User: What surface does this antibody Fv cover on NapD, the bacterial chaperone for periplasmic nitrate reductase?

Target: MIIASGHIELNTEDDMNRVLEELKRRNVEVPFYSSGKILYVVEGESERQVKIVIEKLREIEGVREVFLSYYSLDGADKGEDFEI

Starting binder: VH: QVQLTESGPGLVAPSQSLSITCTVSGFSLTIYTVHWVRQPPGKGLEWLVVIIANGETYYNSALKSRLSISKDNSKSQVFLKMNSLQTDDTAMYYCARLGNPAYWGQGTTLTVSS VL: DIELTQSPATLSVTPGDSVSLSCRASQSVSFYLHWYQQKSHESPRLLIKYADTLASGIPSRFSGSGSGTDFTLSINSVETEDFGMYFCQQSDNGKYTFGGGTKLEIK

Predicted starting complex, target first:
Amino acid sequence: MIIASGHIELNTEDDMNRVLEELKRRNVEVPFYSSGKILYVVEGESERQVKIVIEKLREIEGVREVFLSYYSLDGADKGEDFEI
Amino acid sequence: QVQLTESGPGLVAPSQSLSITCTVSGFSLTIYTVHWVRQPPGKGLEWLVVIIANGETYYNSALKSRLSISKDNSKSQVFLKMNSLQTDDTAMYYCARLGNPAYWGQGTTLTVSS
Amino acid sequence: DIELTQSPATLSVTPGDSVSLSCRASQSVSFYLHWYQQKSHESPRLLIKYADTLASGIPSRFSGSGSGTDFTLSINSVETEDFGMYFCQQSDNGKYTFGGGTKLEIK
């Protein structure tokens, strides 16, 4: 299992509901969102699957930028370098 | 297996401070968000505070002046502090990862009494 | 802050009855409304996520509906293990709120 997490910055706060609905449709976990920022967690069976999901997030209308904060290859959450 | 465990003082006198620790396992605090929620005896759930993966914090507005939350990612611990305790702060205190799926600790009881 | 109002406060039913529990938000929370069950002396258990999505391991007799301000949890053919407290919870804009709860009790 591969786990990746990060956040999405929106063009404006008005885009929040549209983007959240699209993330729900894509089965992307959203542990938290506030004021034009959306945290996401993506799980997949392969690195390629996870990377494709994350790349596709940039295509959602209203998304300014997608940041990757953490990435794990074996499903173990180690708290790696990304957080610093 | 995802697990959260609360550890606190049990009994505290009025006007003192609460300090409780949530120790997590099976997930990283660098990825997931942790909340504190309390439940007075026989009453409903009250959300207190959240600390998100990047360390930002959001507080229940009514309690913000008395609450603080912090974490140590390397120790897998989240810390809650509440100042100026009164008897109506008596409750079960839970830490939780609220989302999909949701995980709750078993809770730790705080009694505020002389 | 967003308030969640649950009704009724208490619902007395016989096993086998079908019931609906209501949660109303003071302002729109879109679909970011979740339902929890809490039995005596236990931590809450997630039943429904994002208004209508059944959580893993939850029996299909539970279902959720609604969006915006009006939400419903439905239990088709209540079983004896279903008695207890039910809470709705919203997660809009970084601030979280629980409703006051509905007690489901045996008639």
């Amino acid at each position: 299992m591969i786990i990746a997490s990060g956040h999405i910055e929106l063009n404006t706060e008005d885009d929040m509901n549209r983007v959240l609905e699209e993330l729900k449709r894509r089965n992307v976990e959203v542990p938290f969102y506030s004021s034009g920022k959306i945290l996401y967690v993506v799980e997949g069976e392969s690195e390629r699957q996870v990377k494709i999901v994350i790349e596709k997030l940039r295509e959602i209308e209203g998304v300014r930028e997608v940041f990757l904060s953490y990435y794990s290859l074996d499903g173990a959450d180690k708290g790696e370098d990304f957080e610093i | 297996q995802v697990q959260l465990t609360e550890s606190g003082p049990g009994l505290v006198a009025p006007s003192q401070s609460l300090s409780i620790t949530c120790t997590v396992s099976g997930f990283s605090l660098t990825i997931y968000t942790v909340h504190w929620v309390r439940q007075p005896p026989g009453k409903g759930l009250e959300w207190l505070v959240v600390i998100i993966a990047n360390g930002e914090t959001y507080y229940n507005s009514a309690l913000k002046s008395r609450l603080s939350i912090s974490k140590d990612n390397s120790k897998s611990q989240v810390f809650l502090k509440m100042n100026s305790l009164q008897t109506d702060d008596t409750a079960m205190y839970y830490c939780a990862r609220l989302g999909n799926p949701a995980y709750w600790g078993q809770g730790t009881t705080l009694t505020v009494s002389s | 802050d967003i308030e969640l109002t649950q009704s009724p406060a208490t619902l007395s039913v016989t096993p086998g009855d079908s019931v609906s529990l209501s949660c109303r938000a003071s302002q729109s929370v879109s679909f970011y409304l979740h339902w929890y069950q809490q039995k005596s002396h236990e931590s809450p258990r997630l039943l429904i996520k994002y208004a209508d999505t059944l959580a893993s391991g939850i029996p299909s007799r539970f279902s959720g509906s609604g969006s915006g301000t009006d939400f419903t949890l439905s239990i088709n053919s209540v079983e004896t293990e279903d008695f207890g407290m039910y809470f709705c919870q919203q997660s809009d804009n970084g601030k979280y709120t629980f409703g006051g709860g509905t007690k489901l009790e045996i008639k």

Model: It covers a sheet face and a neighboring helix. The heavy chain (HC) lies over NapD's Phe32, Leu39, Val41 and Tyr70. The light chain (LC) meets helix residues Leu20, Glu21 and Lys24 and hydrogen-bonds along Pro31 to Ser35. Numbering is sequential within each chain, and binder residues carry HC or LC. All structures and outcomes here are predicted rather than measured, so real binding may differ.

User: Each mutant is compared with the best design so far, the template. Suppose HC Y32I is introduced. What happens to binding?

Model: It is predicted to weaken. HC Tyr32, in CDR-H1, rests against NapD's Val41, while isoleucine leaves the model without a reliable pose. The shorter, branched side chain may be a poor substitute for a broad ring. The template stays.

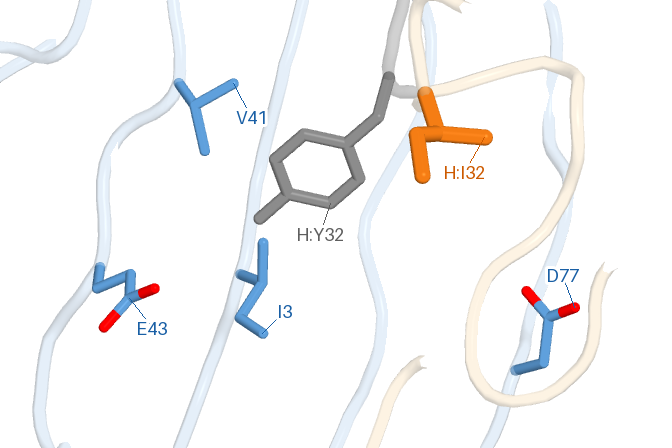
HC Y32I near NapD's Val41 and Glu43, with the old side chain gray, the new one orange and target residues blue. Here and below, any dashes link polar atoms that lie close in one sampled model; some don't hold up in repeat predictions, and the text doesn't count them.

User: Does HC A53P let the binder engage NapD more strongly?

Model: Yes, more strongly in the prediction. HC Ala53, in CDR-H2, has no consistent contact, whereas proline reaches NapD's Leu39. Its ring probably adds hydrophobic contact and may stiffen the loop. This mutant becomes the template.

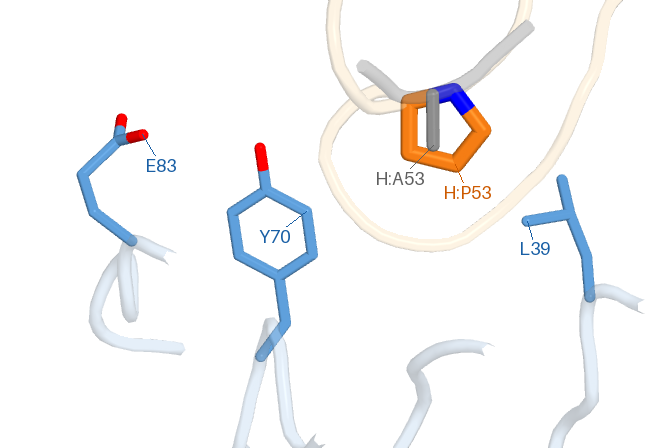
HC A53P with NapD's Leu39, Tyr70 and Glu83.

User: In the model, does HC G99S tighten or loosen the complex?

Model: It tightens the modelled complex and joins the template. Both glycine and serine only graze NapD's Glu29, so contacts don't explain the gain. Serine might restrain CDR-H3.

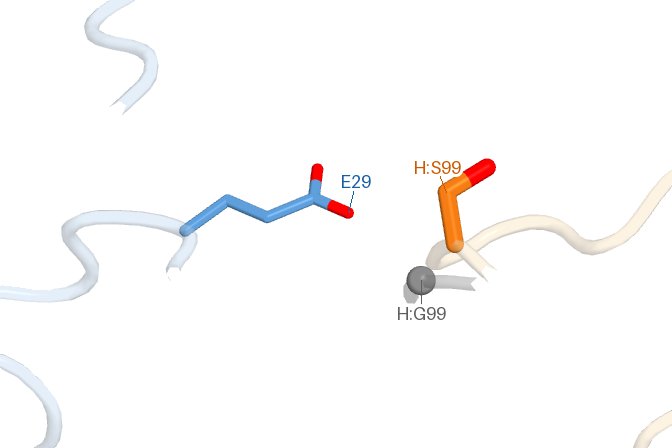
HC G99S beside NapD's Glu29.

User: Rate HC V50W: helps, hurts, or neutral?

Model: It hurts predicted binding badly and is dropped. HC Val50, in CDR-H2, sits against NapD's Phe32, and with tryptophan no dependable pose emerges. The large indole probably cannot fit the space valine occupies.

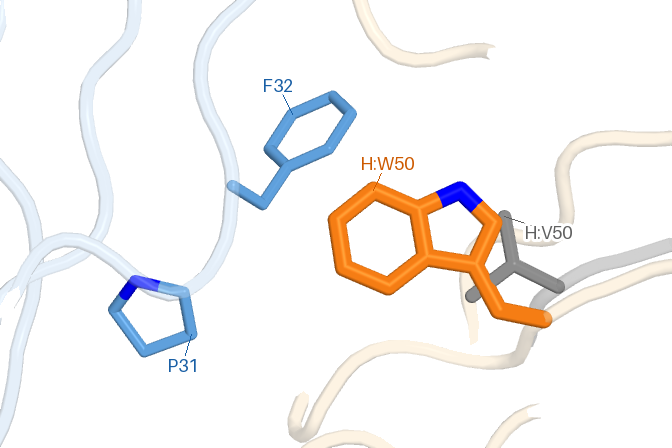
HC V50W with NapD's Pro31 and Phe32.

User: Is binding diminished in the HC F27V mutant?

Model: Yes, the model expects it to be, so HC Phe27 stays. Neither residue contacts NapD consistently, leaving the cause unclear. Phenylalanine here often supports CDR-H1 from within, which valine may do less well.

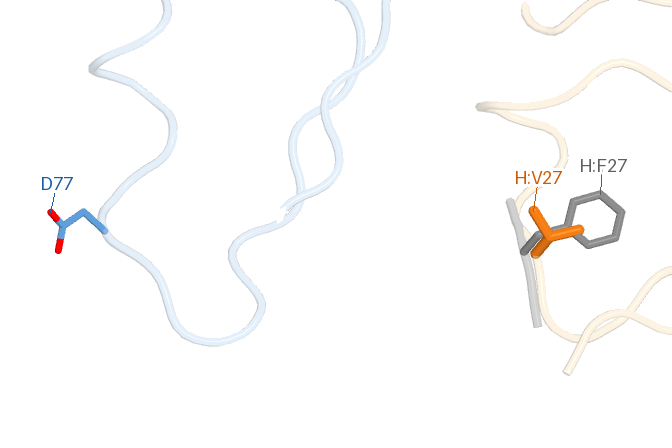
HC F27V with NapD's Asp77.

User: Does the mutant with LC F31R and LC N93S retain less affinity than the template?

Model: Yes, far less predicted affinity, and neither is kept. LC Phe31, in CDR-L1, lies across NapD's Leu20, Glu21 and Lys24. Arginine holds only Glu21 and brings a positive charge near Lys24. In CDR-L3, LC Asn93 hydrogen-bonds to NapD's Tyr33, Ser34 and Ser35, while serine merely brushes Tyr33. LC Tyr96 also loses NapD's Phe32, and new hydrogen bonds from LC Tyr32 and LC Asp92 don't compensate. Either mutation could be responsible.

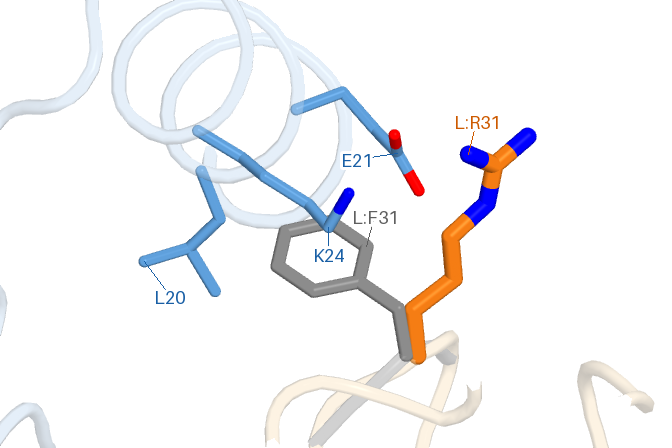
LC F31R with NapD's Leu20, Glu21 and Lys24.

User: Suppose HC Y58F is introduced. What happens?

Model: Probably little change in predicted binding, so the template stands. Either ring at this CDR-H2 position leans on NapD's Phe32, suggesting that the hydroxyl is dispensable. Elsewhere, HC Asn100 loses its backbone hydrogen bond to NapD's Glu29.

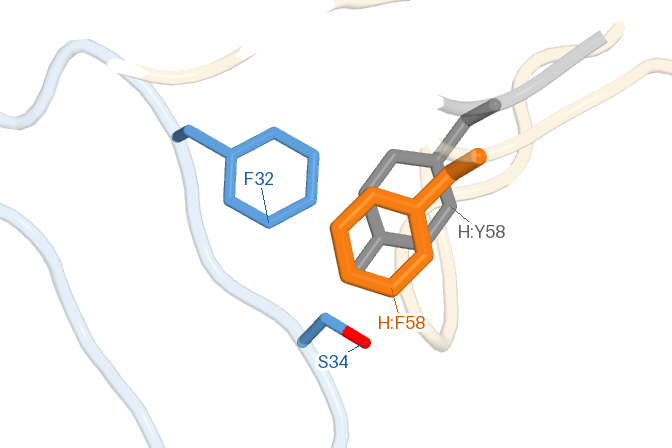
HC Y58F with NapD's Phe32 and Ser34.

User: Does HC N100S let the binder engage more strongly?

Model: No, about as strongly in the model, and it is not adopted. This CDR-H3 residue bonds to NapD's Glu29 through its backbone, which serine does equally well. HC Ser99 gains contact with NapD's Pro31, without evident benefit.

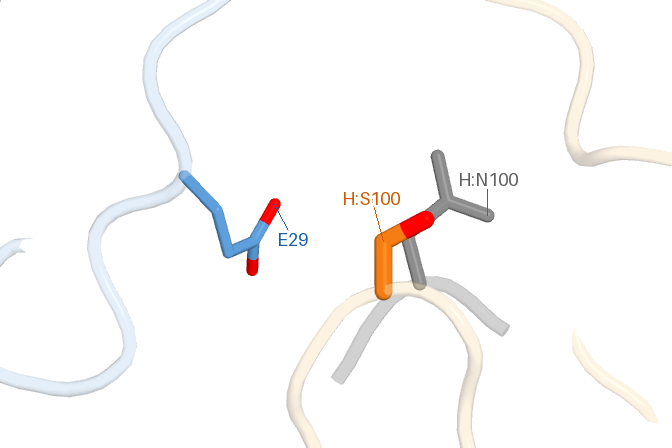
HC N100S beside NapD's Glu29.

User: Does LC S91E tighten or loosen the modelled complex?

Model: It tightens it in the prediction and enters the template. LC Ser91, in CDR-L3, only skims NapD's Tyr33 in the preceding template. Glutamate lies against that residue and hydrogen-bonds to it through the binder's backbone, although LC Asp92 loses its own bond to Tyr33. No salt bridge appears, so reach may matter more than charge.

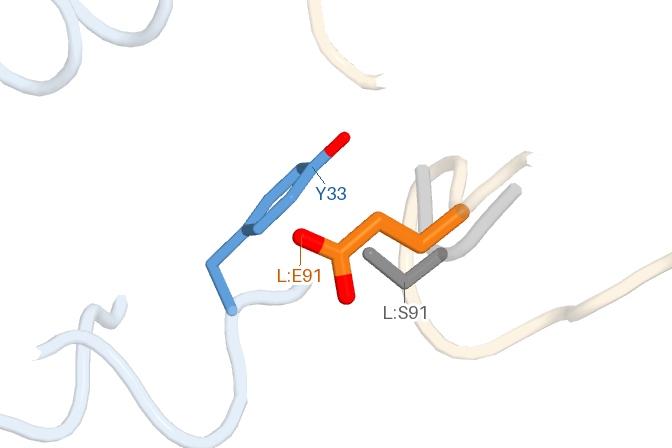
LC S91E beside NapD's Tyr33.

User: Rate HC Y58H together with HC S99N: helps, hurts, or neutral?

Model: The pair hurts predicted binding greatly and is discarded. Histidine still meets NapD's Phe32, and asparagine, like serine, hardly reaches Glu29. Farther away, LC Phe31 loses NapD's Leu20. A smaller, more polar ring may suit Phe32 poorly, but neither mutation can be singled out.

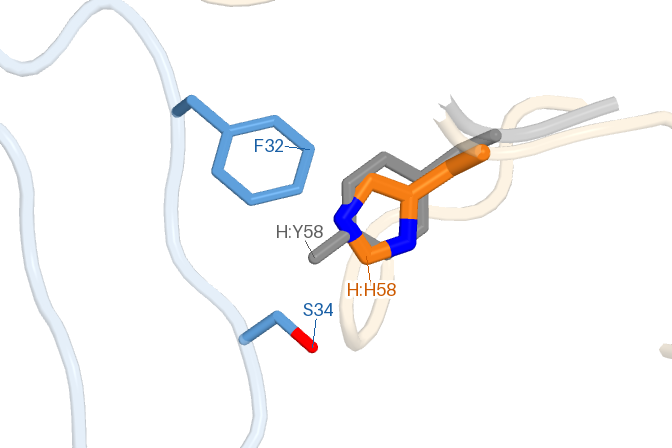
HC Y58H with NapD's Phe32 and Ser34.

User: Is binding diminished with LC Y32L and LC G94I?

Model: No, predicted binding is about the same, and the template is unchanged. LC Tyr32, in CDR-L1, touches NapD's Leu20 and Tyr33, while leucine keeps only Leu20. Isoleucine trades LC Gly94's backbone hydrogen bond with Tyr33 for contact with NapD's Phe32. Elsewhere, HC Val50 loses Phe32, LC Glu91 stops resting on Tyr33, and LC Asn93 loses its bond to Ser35. The new hydrophobic contact may offset these losses.

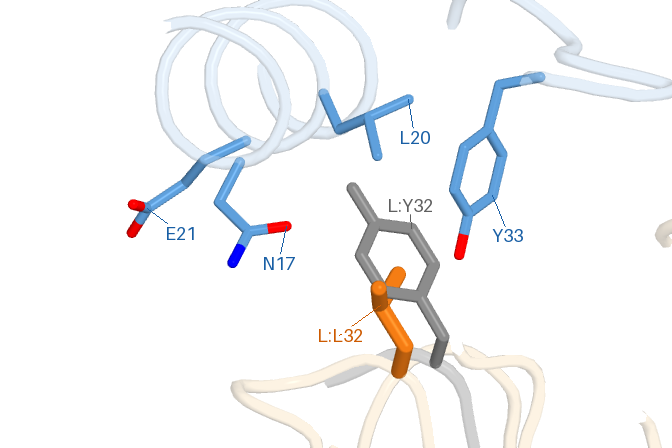
LC Y32L with NapD's Asn17, Leu20, Glu21 and Tyr33.

User: Does the mutant with HC I31V and LC Y32M retain less affinity than the template?

Model: No, it is predicted to hold more, and both mutations carry forward. Valine in CDR-H1 preserves isoleucine's contacts with NapD's Val41 and Tyr70. Methionine keeps NapD's Tyr33 but gives up Leu20. HC Tyr32 gains NapD's Pro31, while LC Tyr96 eases away from Phe32. Slimmer side chains may let the chains settle better, though the credit belongs to the pair.

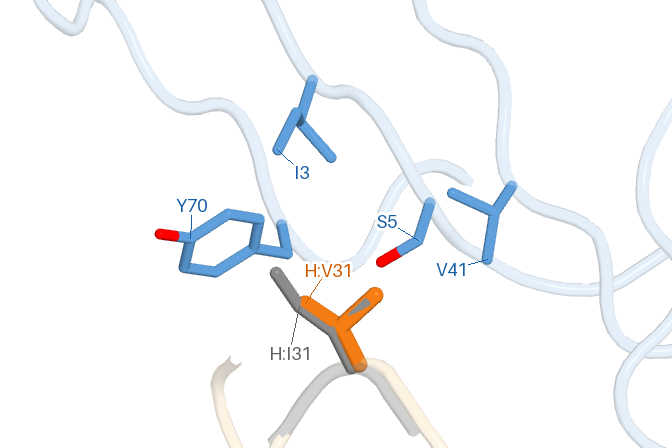
HC I31V with NapD's Ile3, Ser5, Val41 and Tyr70.

User: Suppose LC Y96A is introduced. What happens to binding?

Model: It is expected to weaken sharply, so tyrosine stays. LC Tyr96, in CDR-L3, only brushes NapD's Pro31 and Phe32, and alanine makes no lasting contact. HC Tyr32 and HC Asn100 even gain hydrogen bonds to NapD's Glu29. The penalty exceeds what the contacts suggest, so the ring may brace the junction between HC and LC.

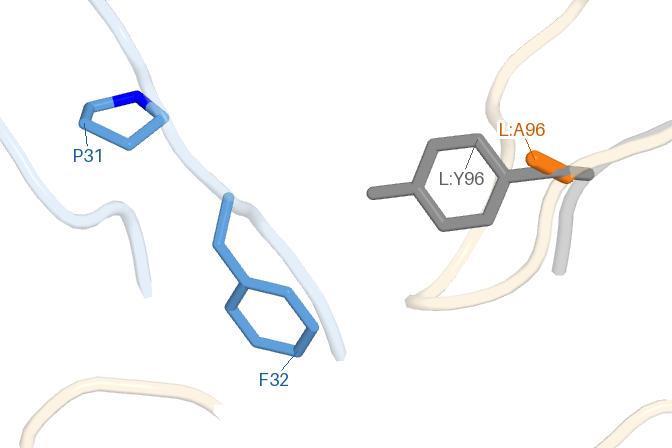
LC Y96A with NapD's Pro31 and Phe32.

User: Do LC F31L and LC G94T let the binder engage more strongly?

Model: No, much less strongly in the model, and both are dropped. Leucine keeps NapD's Glu21 but loses Leu20 and Lys24. Threonine exchanges the backbone bond with Tyr33 for contact with Phe32, and LC Asn93 gains a hydrogen bond to NapD's Ser34. Both mutants lacking LC Phe31 fare badly, which points toward that ring, though neither isolates it.

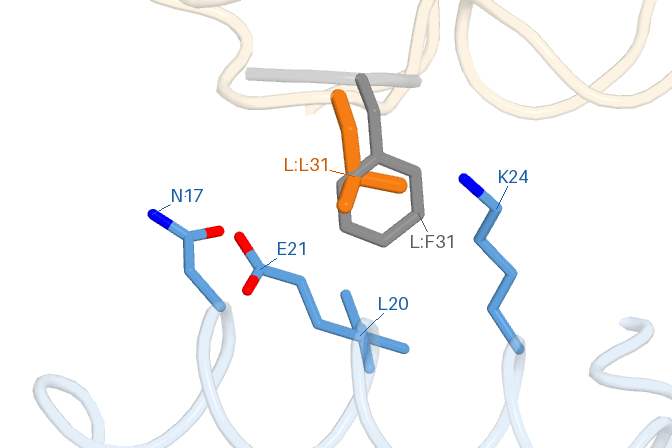
LC F31L with NapD's Asn17, Leu20, Glu21 and Lys24.

User: Do LC S30E and LC Y96N tighten or loosen the modelled complex?

Model: They loosen it greatly in the prediction, so the template stands. LC Ser30, in CDR-L1, grazes NapD's Asn17 and Glu21, whereas glutamate lies against Asn17 and hydrogen-bonds to it. Asparagine loses LC Tyr96's light contacts with Pro31 and Phe32. Given the alanine result, the missing ring is the likelier cause, and glutamate's own effect is unknown.

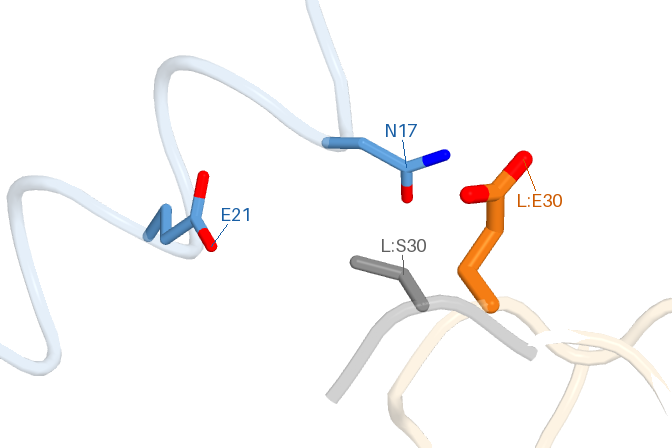
LC S30E with NapD's Asn17 and Glu21.

User: Rate LC D92Y: helps, hurts, or neutral?

Model: It hurts predicted binding and is not kept. Aspartate and tyrosine at this CDR-L3 position both make only glancing contact with NapD's Tyr33, and LC Tyr96 actually regains Phe32. The contacts don't account for the decline.

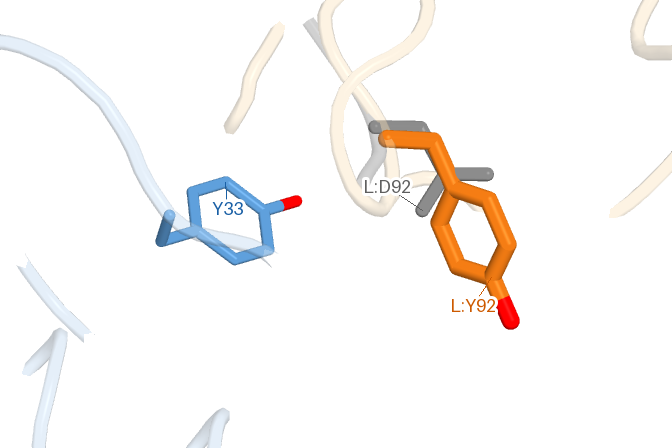
LC D92Y beside NapD's Tyr33.

User: Is binding diminished in the HC T33M mutant?

Model: Yes, predicted binding falls steeply, so threonine stays. HC Thr33, in CDR-H1, sits on NapD's Pro31, and methionine also reaches Phe32. LC Met32 and LC Tyr50 gain contacts with NapD's Val30, and LC Lys49 forms a salt bridge with Glu29. However, HC Val31 and HC Tyr32 both lose Val41, and HC Tyr32 loses Pro31. The longer side chain seems to lever the loop off the sheet.

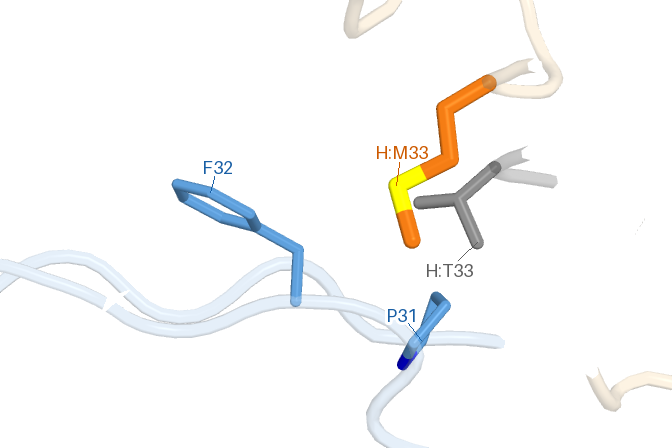
HC T33M with NapD's Pro31 and Phe32.

User: Which design is best overall?

Model: The template carrying HC I31V, A53P and G99S with LC Y32M and S91E. Its predicted binding is far better than the starting binder's, and its interface is modelled with confidence.

Final binder: VH: QVQLTESGPGLVAPSQSLSITCTVSGFSLTVYTVHWVRQPPGKGLEWLVVIIPNGETYYNSALKSRLSISKDNSKSQVFLKMNSLQTDDTAMYYCARLSNPAYWGQGTTLTVSS VL: DIELTQSPATLSVTPGDSVSLSCRASQSVSFMLHWYQQKSHESPRLLIKYADTLASGIPSRFSGSGSGTDFTLSINSVETEDFGMYFCQQEDNGKYTFGGGTKLEIK

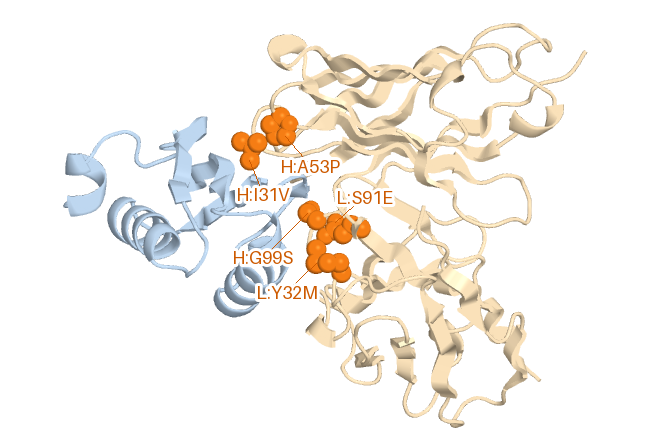
The whole final complex, with NapD pale blue, the binder pale orange and side chains that differ from the start as orange spheres.

User: What does this target want from a binder?

Model: On the sheet side, the predictions favor closely fitted, largely hydrophobic contacts. That means compact HC Val31 on NapD's Val41 and Tyr70, aromatic HC Tyr32 on Pro31 and Val41, small HC Thr33 on Pro31, and HC Pro53 on Leu39. NapD's Phe32 takes HC Ile52 and a tyrosine or phenylalanine at HC position 58.

On the helix, they favor the broad ring of LC Phe31, with LC Tyr50 and the salt-bridging LC Asp52 at NapD's Lys24. NapD's Tyr33 suits the long side chains of LC Met32 and LC Glu91, plus backbone hydrogen bonds from LC Glu91 and LC Gly94, while LC Asn93 bonds to Ser35. HC Ser99 is preferred over glycine despite little contact.

The predictions argue against bulk at HC positions 33 and 50 or LC position 92, and against removing the rings of HC Phe27, HC Tyr32 or LC Tyr96. Positive charge near NapD's Lys24 is also suspect. Extra contacts appear useful only when the existing fit survives.